The target is a tautomerase.

Target sequence: MPTILIKTPADALTALQRERMIAAVNTAATQCSGLGPDPRQRSLCWVIAEEVPAGFWRCGGSADFLHVIPCLVHVLAPAGVLDEQHRSRYAAVVHQAILESLALPDTQRLVASIMVSDVTDGTWGPNGQLWTLPQFVEAAGYSHLQAPVNR

Starting minibinder sequence: DEIYKDLDVDLDSLFNENPGYFYFSELLVIMLFMRDDGTAKMFFIFFNPEDGEVLFTISVDLPKNVTKEEIKEVAKEVVKEGKERIKELEQ

Folding the sequences together gives this model.
Amino acid sequence: MPTILIKTPADALTALQRERMIAAVNTAATQCSGLGPDPRQRSLCWVIAEEVPAGFWRCGGSADFLHVIPCLVHVLAPAGVLDEQHRSRYAAVVHQAILESLALPDTQRLVASIMVSDVTDGTWGPNGQLWTLPQFVEAAGYSHLQAPVNR
Amino acid sequence: DEIYKDLDVDLDSLFNENPGYFYFSELLVIMLFMRDDGTAKMFFIFFNPEDGEVLFTISVDLPKNVTKEEIKEVAKEVVKEGKERIKELEQ
């Protein structure tokens, strides 16, 4: 229940760089989302990486990615899981996870475009169901939303 | 401090993930990136809690065969440095 969508240009990264990036983003997203430690809770974090075929990605009209490595990232979370400050931290952490996992040479630099979106409550869910925030909290843990409040 | 106490609690489990990510709070995130050759890099991201913006980062390269205890000590030292930098920024 975060879903992280990543696009990179084909032939811009090695297979090892992509593998490390996916693993790093999975760890960052799991932690930033506050998923519980149970494997079933952790499996709710989806990281999907796709390569865009050569010539189909343009930055200012250019497909020359010898020095600038573009990366598009879309983070989807259920509405109510993140607030404004949390989204800011989430973006910074995911960016750093990508940057460090790629280990780019000094001749290259990452330009990452990241979107962090809330999915309207009641419009996202598994296996033909749509869930509200309490159902997401029960399934995922969301430790930052489970305050022990005495009443 | 609460950050210092939390760093002592769960470091053992995070060495098995690559990259490792073992501390997350409104003020500080610590990430550990293990490499195939046994070296590692630690990243510390310090945040402004009011808006979630990055204040600064600190990175530390770790040699081969670094122990969990050595990593904990590095983390404690960097957190102390980071707190001092935050106090200086407030002046």
């Amino acid at each position: 229940m975060p879903t992280i969508l990543i696009k990179t240009p084909a032939d811009a990264l090695t297979a090892l760089q992509r593998e490390r990036m996916i693993a790093a983003v999975n760890t960052a997203a799991t932690q930033c989302s506050g998923l519980g430690p149970d494997p079933r809770q952790r499996s709710l974090c989806w990281v999907i990486a796709e390569e865009v075929p050569a010539g189909f990605w343009r930055c200012g009209g250019s497909a020359d990615f010898l020095h600038v490595i573009p990366c598009l990232v879309h983070v989807l979370a259920p509405a109510g899981v993140l607030d404004e400050q949390h989204r800011s931290r989430y973006a910074a952490v995911v960016h750093q996870a990508i940057l460090e996992s790629l280990a780019l040479p000094d001749t290259q630099r990452l330009v990452a475009s990241i979107m962090v979106s809330d999915v309207t409550d009641g419009t996202w869910g598994p296996n033909g169901q749509l869930w509200t925030l309490p159902q997401f909290v029960e399934a995922a843990g969301y430790s930052h939303l489970q305050a022990p409040v005495n009443r | 401090d609460e950050i210092y106490k939390d760093l002592d609690v769960d470091l053992d489990s995070l060495f098995n993930e690559n990259p490792g990510y073992f501390y997350f709070s409104e003020l500080l995130v610590i990430m550990l990136f293990m490499r195939d050759d046994g070296t590692a890099k630690m990243f510390f991201i310090f945040f402004n809690p009011e808006d979630g913006e990055v204040l600064f980062t600190i990175s530390v390269d770790l040699p081969k065969n670094v122990t969990k205890e050595e990593i904990k000590e590095v983390a404690k030292e960097v957190v102390k440095e980071g707190k001092e930098r935050i106090k200086e920024l407030e002046q």

All structures here are predicted, and every judgment of binding is computed from them rather than measured.

Step 1 makes the mutations Lys41Ile/Gly52Asn in the binder. Lys41, on strand 3, forms a salt bridge with target Glu100, and the loop residue Gly52 hydrogen-bonds through its backbone to target Ser88. The predicted effect is strongly negative, so the starting design remains the current lead. The variant cannot be placed reliably on the target; losing either the charge pair or glycine's backbone freedom could be responsible.

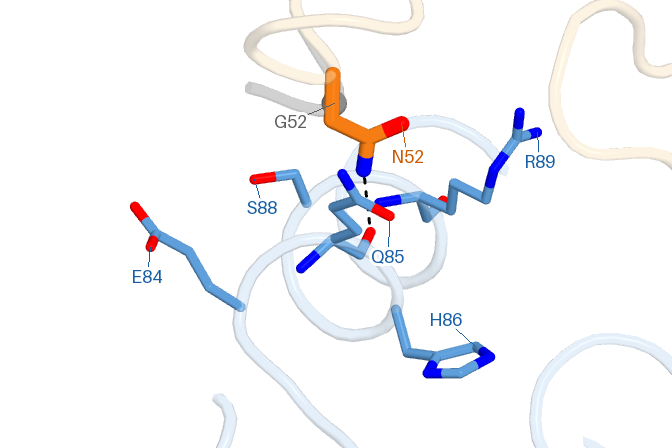
Gly52Asn near target Gln85, Ser88 and Arg89, with the old side chain gray, the new one orange and target residues blue. Each close-up shows one of several predicted models, with close polar atoms joined by dashes; the text counts only contacts that most of the models share.

Step 2 is Tyr21Asn/Met31Val. The binder's Tyr21 lies in a loop without lasting target contact, while Met31, on strand 2, rests against target Gln96. The pair is predicted to be highly deleterious. No credible complex emerges, perhaps because valine lacks methionine's reach, although either mutation may contribute.

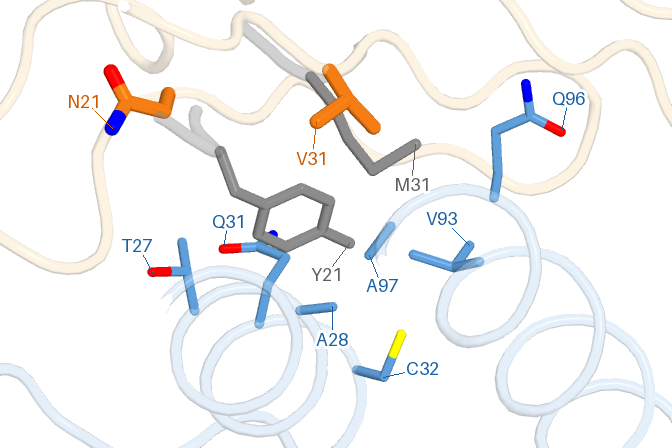
Tyr21Asn/Met31Val with target Thr27, Ala28, Val93 and Gln96.

In step 3, Phe33Leu replaces a strand 2 ring that lies against target Ala97 and Glu100. The prediction is neutral, and Phe33 stays. Leucine meets target Ala24 instead, and binder Met31 shifts from target Gln96 to Ala28, suggesting an exchange of comparable packing.

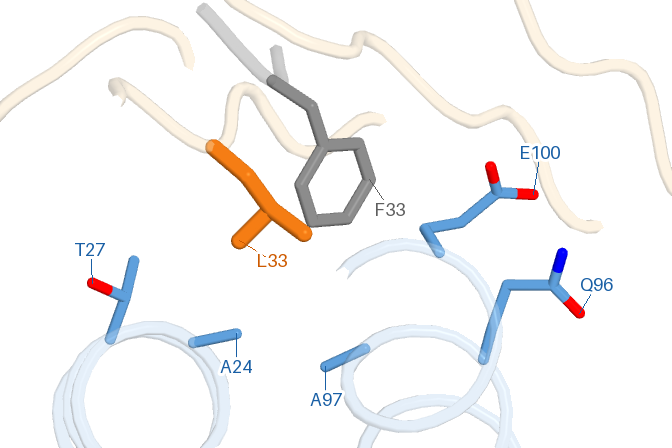
Phe33Leu among target Ala24, Ala97 and Glu100.

Step 4 tries Phe47Ile/Glu53Gln. On strand 3, Phe47 covers target Arg89 and Ala92; the binder's loop residue Glu53 only grazes target Ser88. A large negative effect is predicted. With no dependable pose to inspect, removal of the ring is the likelier cause, but an unproven one.

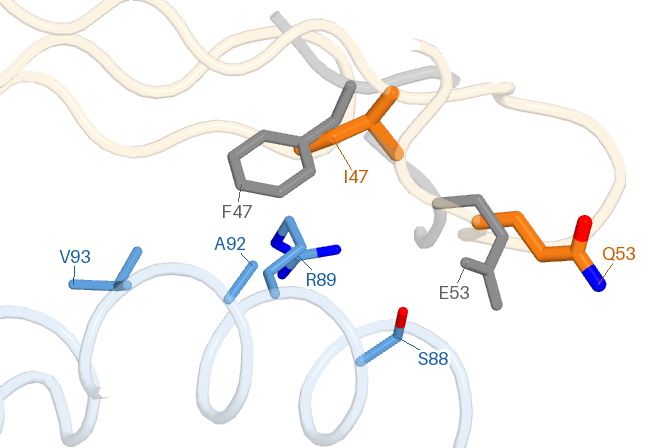
Phe47Ile/Glu53Gln beside target Ser88, Arg89 and Ala92.

Step 5, Tyr21Trp/Asp36Val, alters two binder loops. Tyr21 has no regular partner, whereas Asp36 forms a salt bridge with target Arg20. The combination is predicted to be deleterious. Tryptophan finds no partner either, and valine merely brushes target Leu16 and Arg20. The lost charge pair probably outweighs a new one between binder Glu17 and target Arg42.

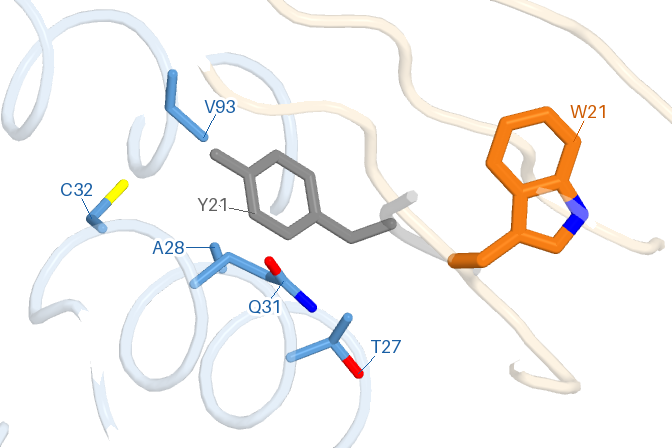
Tyr21Trp with target Thr27, Gln31 and Val93.

Step 6 places Phe43Asp/Phe47Tyr on strand 3, where Phe43 contacts target Gln96 and Glu100, and Phe47 contacts target Arg89 and Ala92. The predicted effect is severely negative. The binder has no reliable placement. Aspartate may be repelled by target Glu100, but its effect cannot be separated from the tyrosine's.

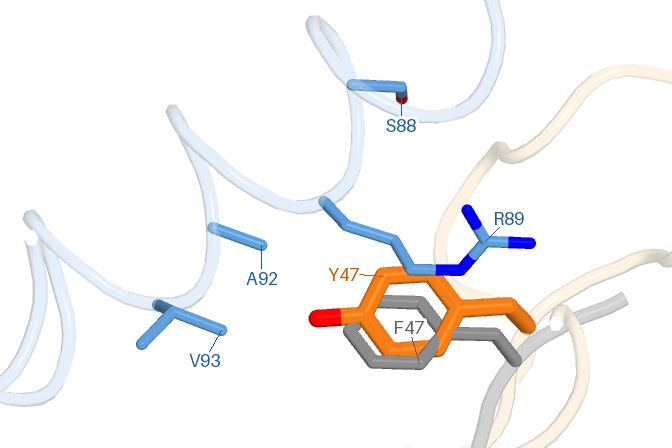
Phe47Tyr near target Arg89, Ala92 and Val93.

Step 7, Phe24Tyr/Phe43Tyr, adds hydroxyls to two binder rings: Phe24 of strand 1, which touches target Cys32, and Phe43, which touches target Gln96 and Glu100. This is predicted to be neutral, and neither mutation is kept. Tyr24 hydrogen-bonds to target Arg89 and Tyr43 to target Glu100. Such bonds may only repay the cost of taking polar groups out of water.

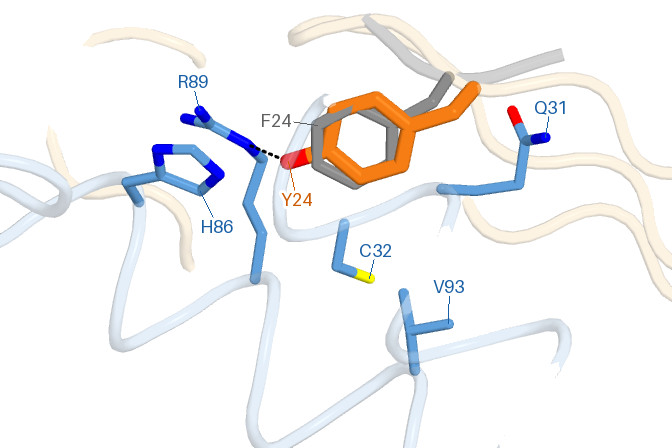
Phe24Tyr among target Gln31, Cys32 and Arg89.

Step 8 introduces Ser25Tyr/Glu50Met in the binder's loops. Ser25 lightly touches target Arg89, and the Glu50 backbone hydrogen-bonds to target Gln85. The predicted effect is negative. Methionine preserves that backbone bond, but tyrosine makes no stable contact and binder Phe24 leaves target Cys32, which may account for the decline.

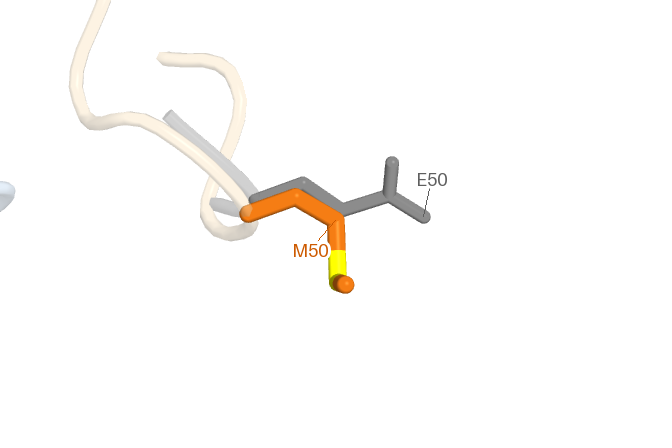
Glu50Met, with no target residue near enough to be drawn.

In step 9 the mutations are Glu17Arg/Asp36Gly. Glu17, on the binder's first helix, skims target Thr27, and Asp36 pairs with target Arg20. Together they are predicted to be very deleterious. No trustworthy pose results. As in step 5, the missing salt bridge is a suspect, though the charge reversal could also matter.

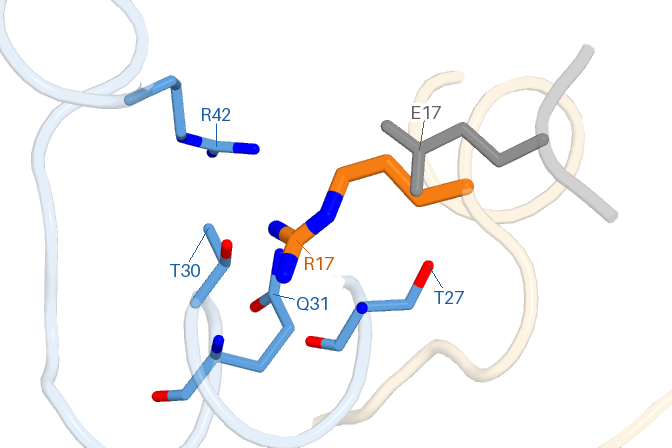
Glu17Arg, laid onto the earlier design's pose, near target Thr27 and Arg42.

Step 10 is Phe43Val, at the strand 3 position facing target Gln96 and Glu100. It is predicted to be beneficial, and the variant becomes the current lead. Valine keeps both partners, so the contacts do not explain the gain. Possibly a smaller side chain fits more easily against these long polar residues.

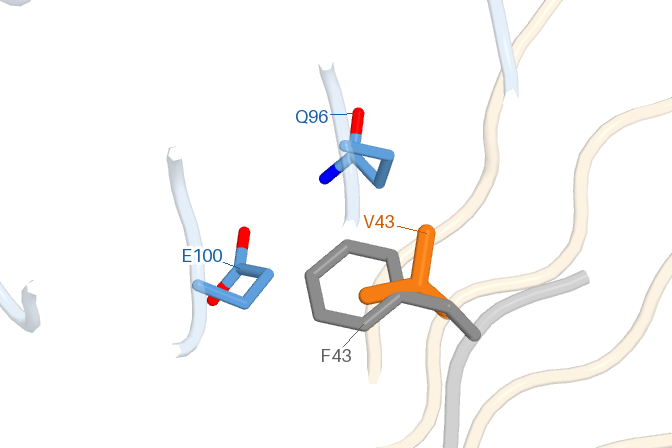
Phe43Val facing target Gln96 and Glu100.

Step 11 enlarges two binder rings with Phe33Tyr/Phe47Trp. Phe33 sits against target Ala97 and Glu100, and Phe47 against target Arg89 and Ala92. The predicted effect is sharply negative. Tyr33 trades target Ala97 for Ser101, Trp47 loses target Ala92, and binder Glu50 gives up its bond to target Gln85. The surfaces over these alanines may not accommodate larger rings.

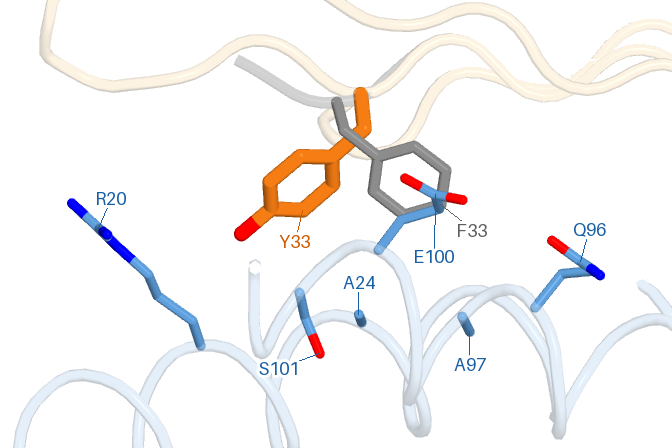
Phe33Tyr with target Ala97, Glu100 and Ser101.

Step 12, Val43His, replaces the valine lying against target Gln96 and Glu100. Little change is predicted, so Val43 is retained. Histidine hydrogen-bonds to both residues, but binder Lys41 loses its salt bridge to target Glu100. One polar interaction appears to displace another.

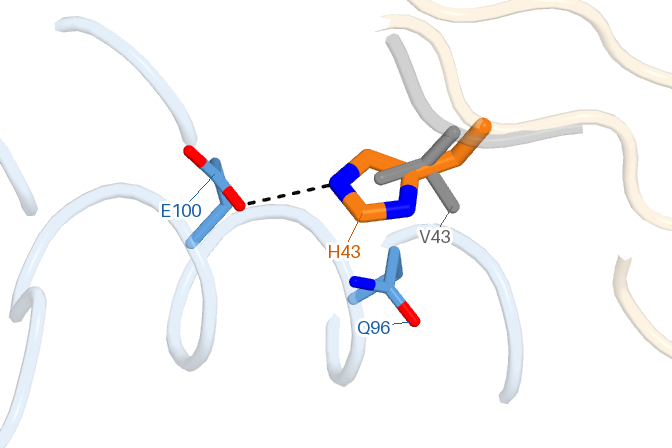
Val43His beside target Gln96 and Glu100.

Step 13 makes Asn16Glu/Pro19Asn in the binder's first helix and the following loop. In the current lead, neither residue touches the target consistently. The predicted effect is positive, and both mutations are carried forward. Glu16 still has no partner, Asn19 just reaches target Thr27, and binder Asn18 now rests on target Arg42. Removing proline may let the loop settle, but neither mutation is tested alone.

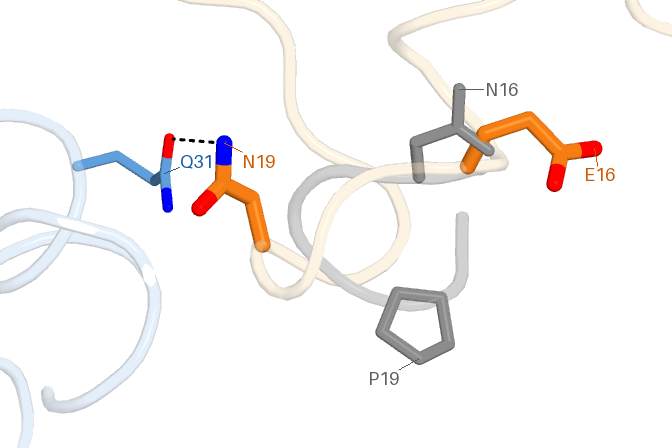
Asn16Glu/Pro19Asn near target Gln31, with the old binder laid onto the new pose.

Step 14, Gly20Asn/Thr57Glu, changes a loop residue and a strand 4 residue, both without persistent target contacts. The result is predicted to be deleterious. Glu57 hydrogen-bonds to target Gln96 and Asn20 grazes target Ala23 and Thr27, yet binder Asn18 parts from target Arg42. The loop may need glycine's flexibility.

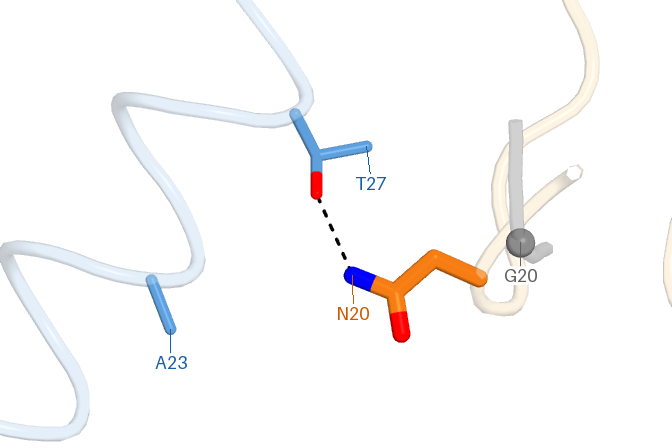
Gly20Asn near target Ala23 and Thr27.

Step 15 combines Phe47Tyr/Asp51Glu. Phe47 lies over target Arg89 and Ala92, while the binder's loop residue Asp51 has marginal contact with target Gln85 and Ser88. The prediction is strongly negative. Tyr47 hydrogen-bonds to the target backbone at Gln85 and Arg89 but leaves Ala92; binder Glu50 loses its backbone bond, and Glu51 has no steady partner. Satisfying the hydroxyl may pull the ring from its seat.

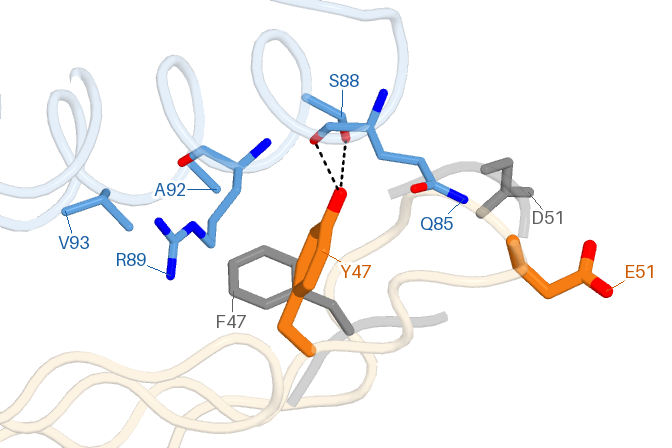
Phe47Tyr/Asp51Glu with target Gln85, Ser88, Arg89 and Ala92.

Step 16 shortens two binder side chains with Phe22Val/Val29Ala. Phe22, on strand 1, contacts target Thr27, Ala28, Gln31 and Val93; Val29, on strand 2, also meets target Val93. The pair is predicted to be beneficial and joins the current lead. Val22 keeps target Thr27 and Gln31, and Ala29 scarcely reaches target Val93. Binder Phe24 gains target His86, Arg89 and Val93, although binder Phe47 loses target Ala92 and binder Asn18 loses target Arg42. Less bulk plausibly lets Phe24 settle against the target helix.

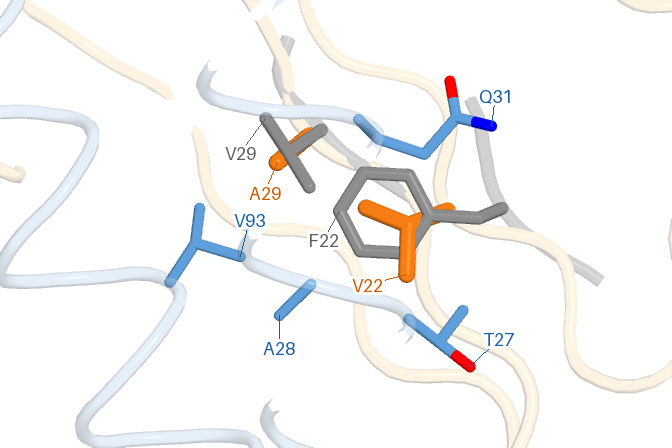
Phe22Val/Val29Ala among target Thr27, Ala28, Gln31 and Val93.

Step 17 tests Phe47Ser/Glu50His. Phe47 now leans on target Arg89, and the Glu50 backbone bonds to target Gln85. The predicted effect is large and negative. Both contacts survive, but binder Gly52 loses its backbone bond to target Ser88. Serine may be too small to support the adjoining loop, though histidine could share responsibility.

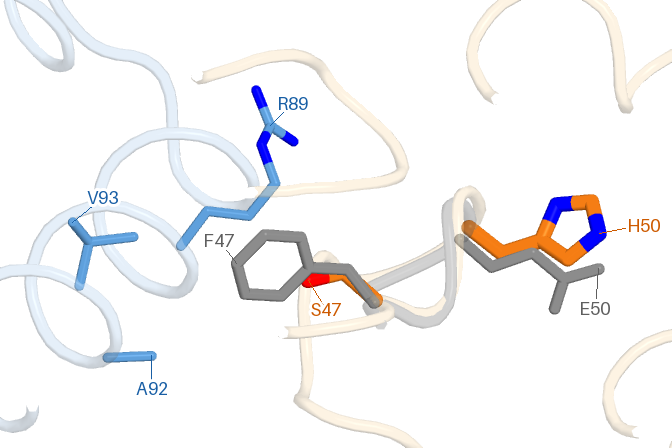
Phe47Ser/Glu50His with target Arg89, Ala92 and Val93.

The best design comes from step 16. It carries Asn16Glu/Pro19Asn/Phe22Val/Val29Ala/Phe43Val, has a confidently modelled interface, and is predicted to bind far better than the starting design.

Final sequence: DEIYKDLDVDLDSLFEENNGYVYFSELLAIMLFMRDDGTAKMVFIFFNPEDGEVLFTISVDLPKNVTKEEIKEVAKEVVKEGKERIKELEQ

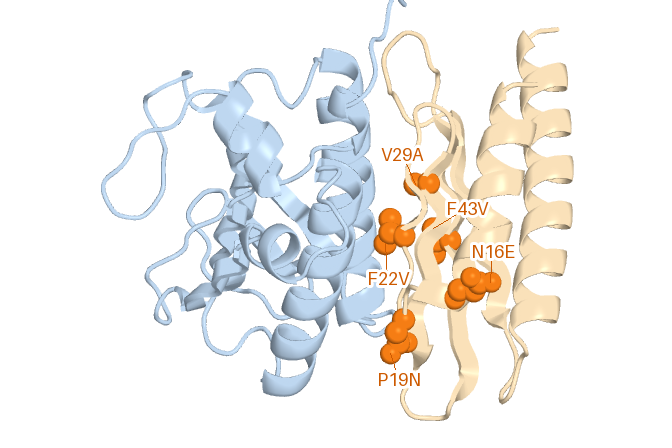
The whole final complex, with the target pale blue, the binder pale orange and side chains that differ from the start as orange spheres.

Against this target, the predictions favor a largely hydrophobic sheet laid across the target's helices. Binder Phe24, Met31, Phe33, Ile45 and Phe47 cover a stretch that includes target Arg89, Val93, Gln96, Ala97 and Glu100, with Phe24 also reaching target Cys32. Compact side chains are favored at binder position 43, where histidine does about as well as valine, and at positions 22 and 29 taken together. Around this core, binder Asp36 and Lys41 supply charges opposite to target Arg20 and Glu100, and the backbones of binder Ser25, Glu50 and Gly52 bond to target Arg89, Gln85 and Ser88, respectively.

The predictions disfavor every variant that replaces binder Phe47, Asp36 or Lys41, or the loop glycines 20 and 52, although each such change comes with a second mutation. Added side-chain hydrogen bonds bring no predicted gain in the variants that make them. The favored course is to preserve the phenylalanines and charge pairs while trimming the bulk around them.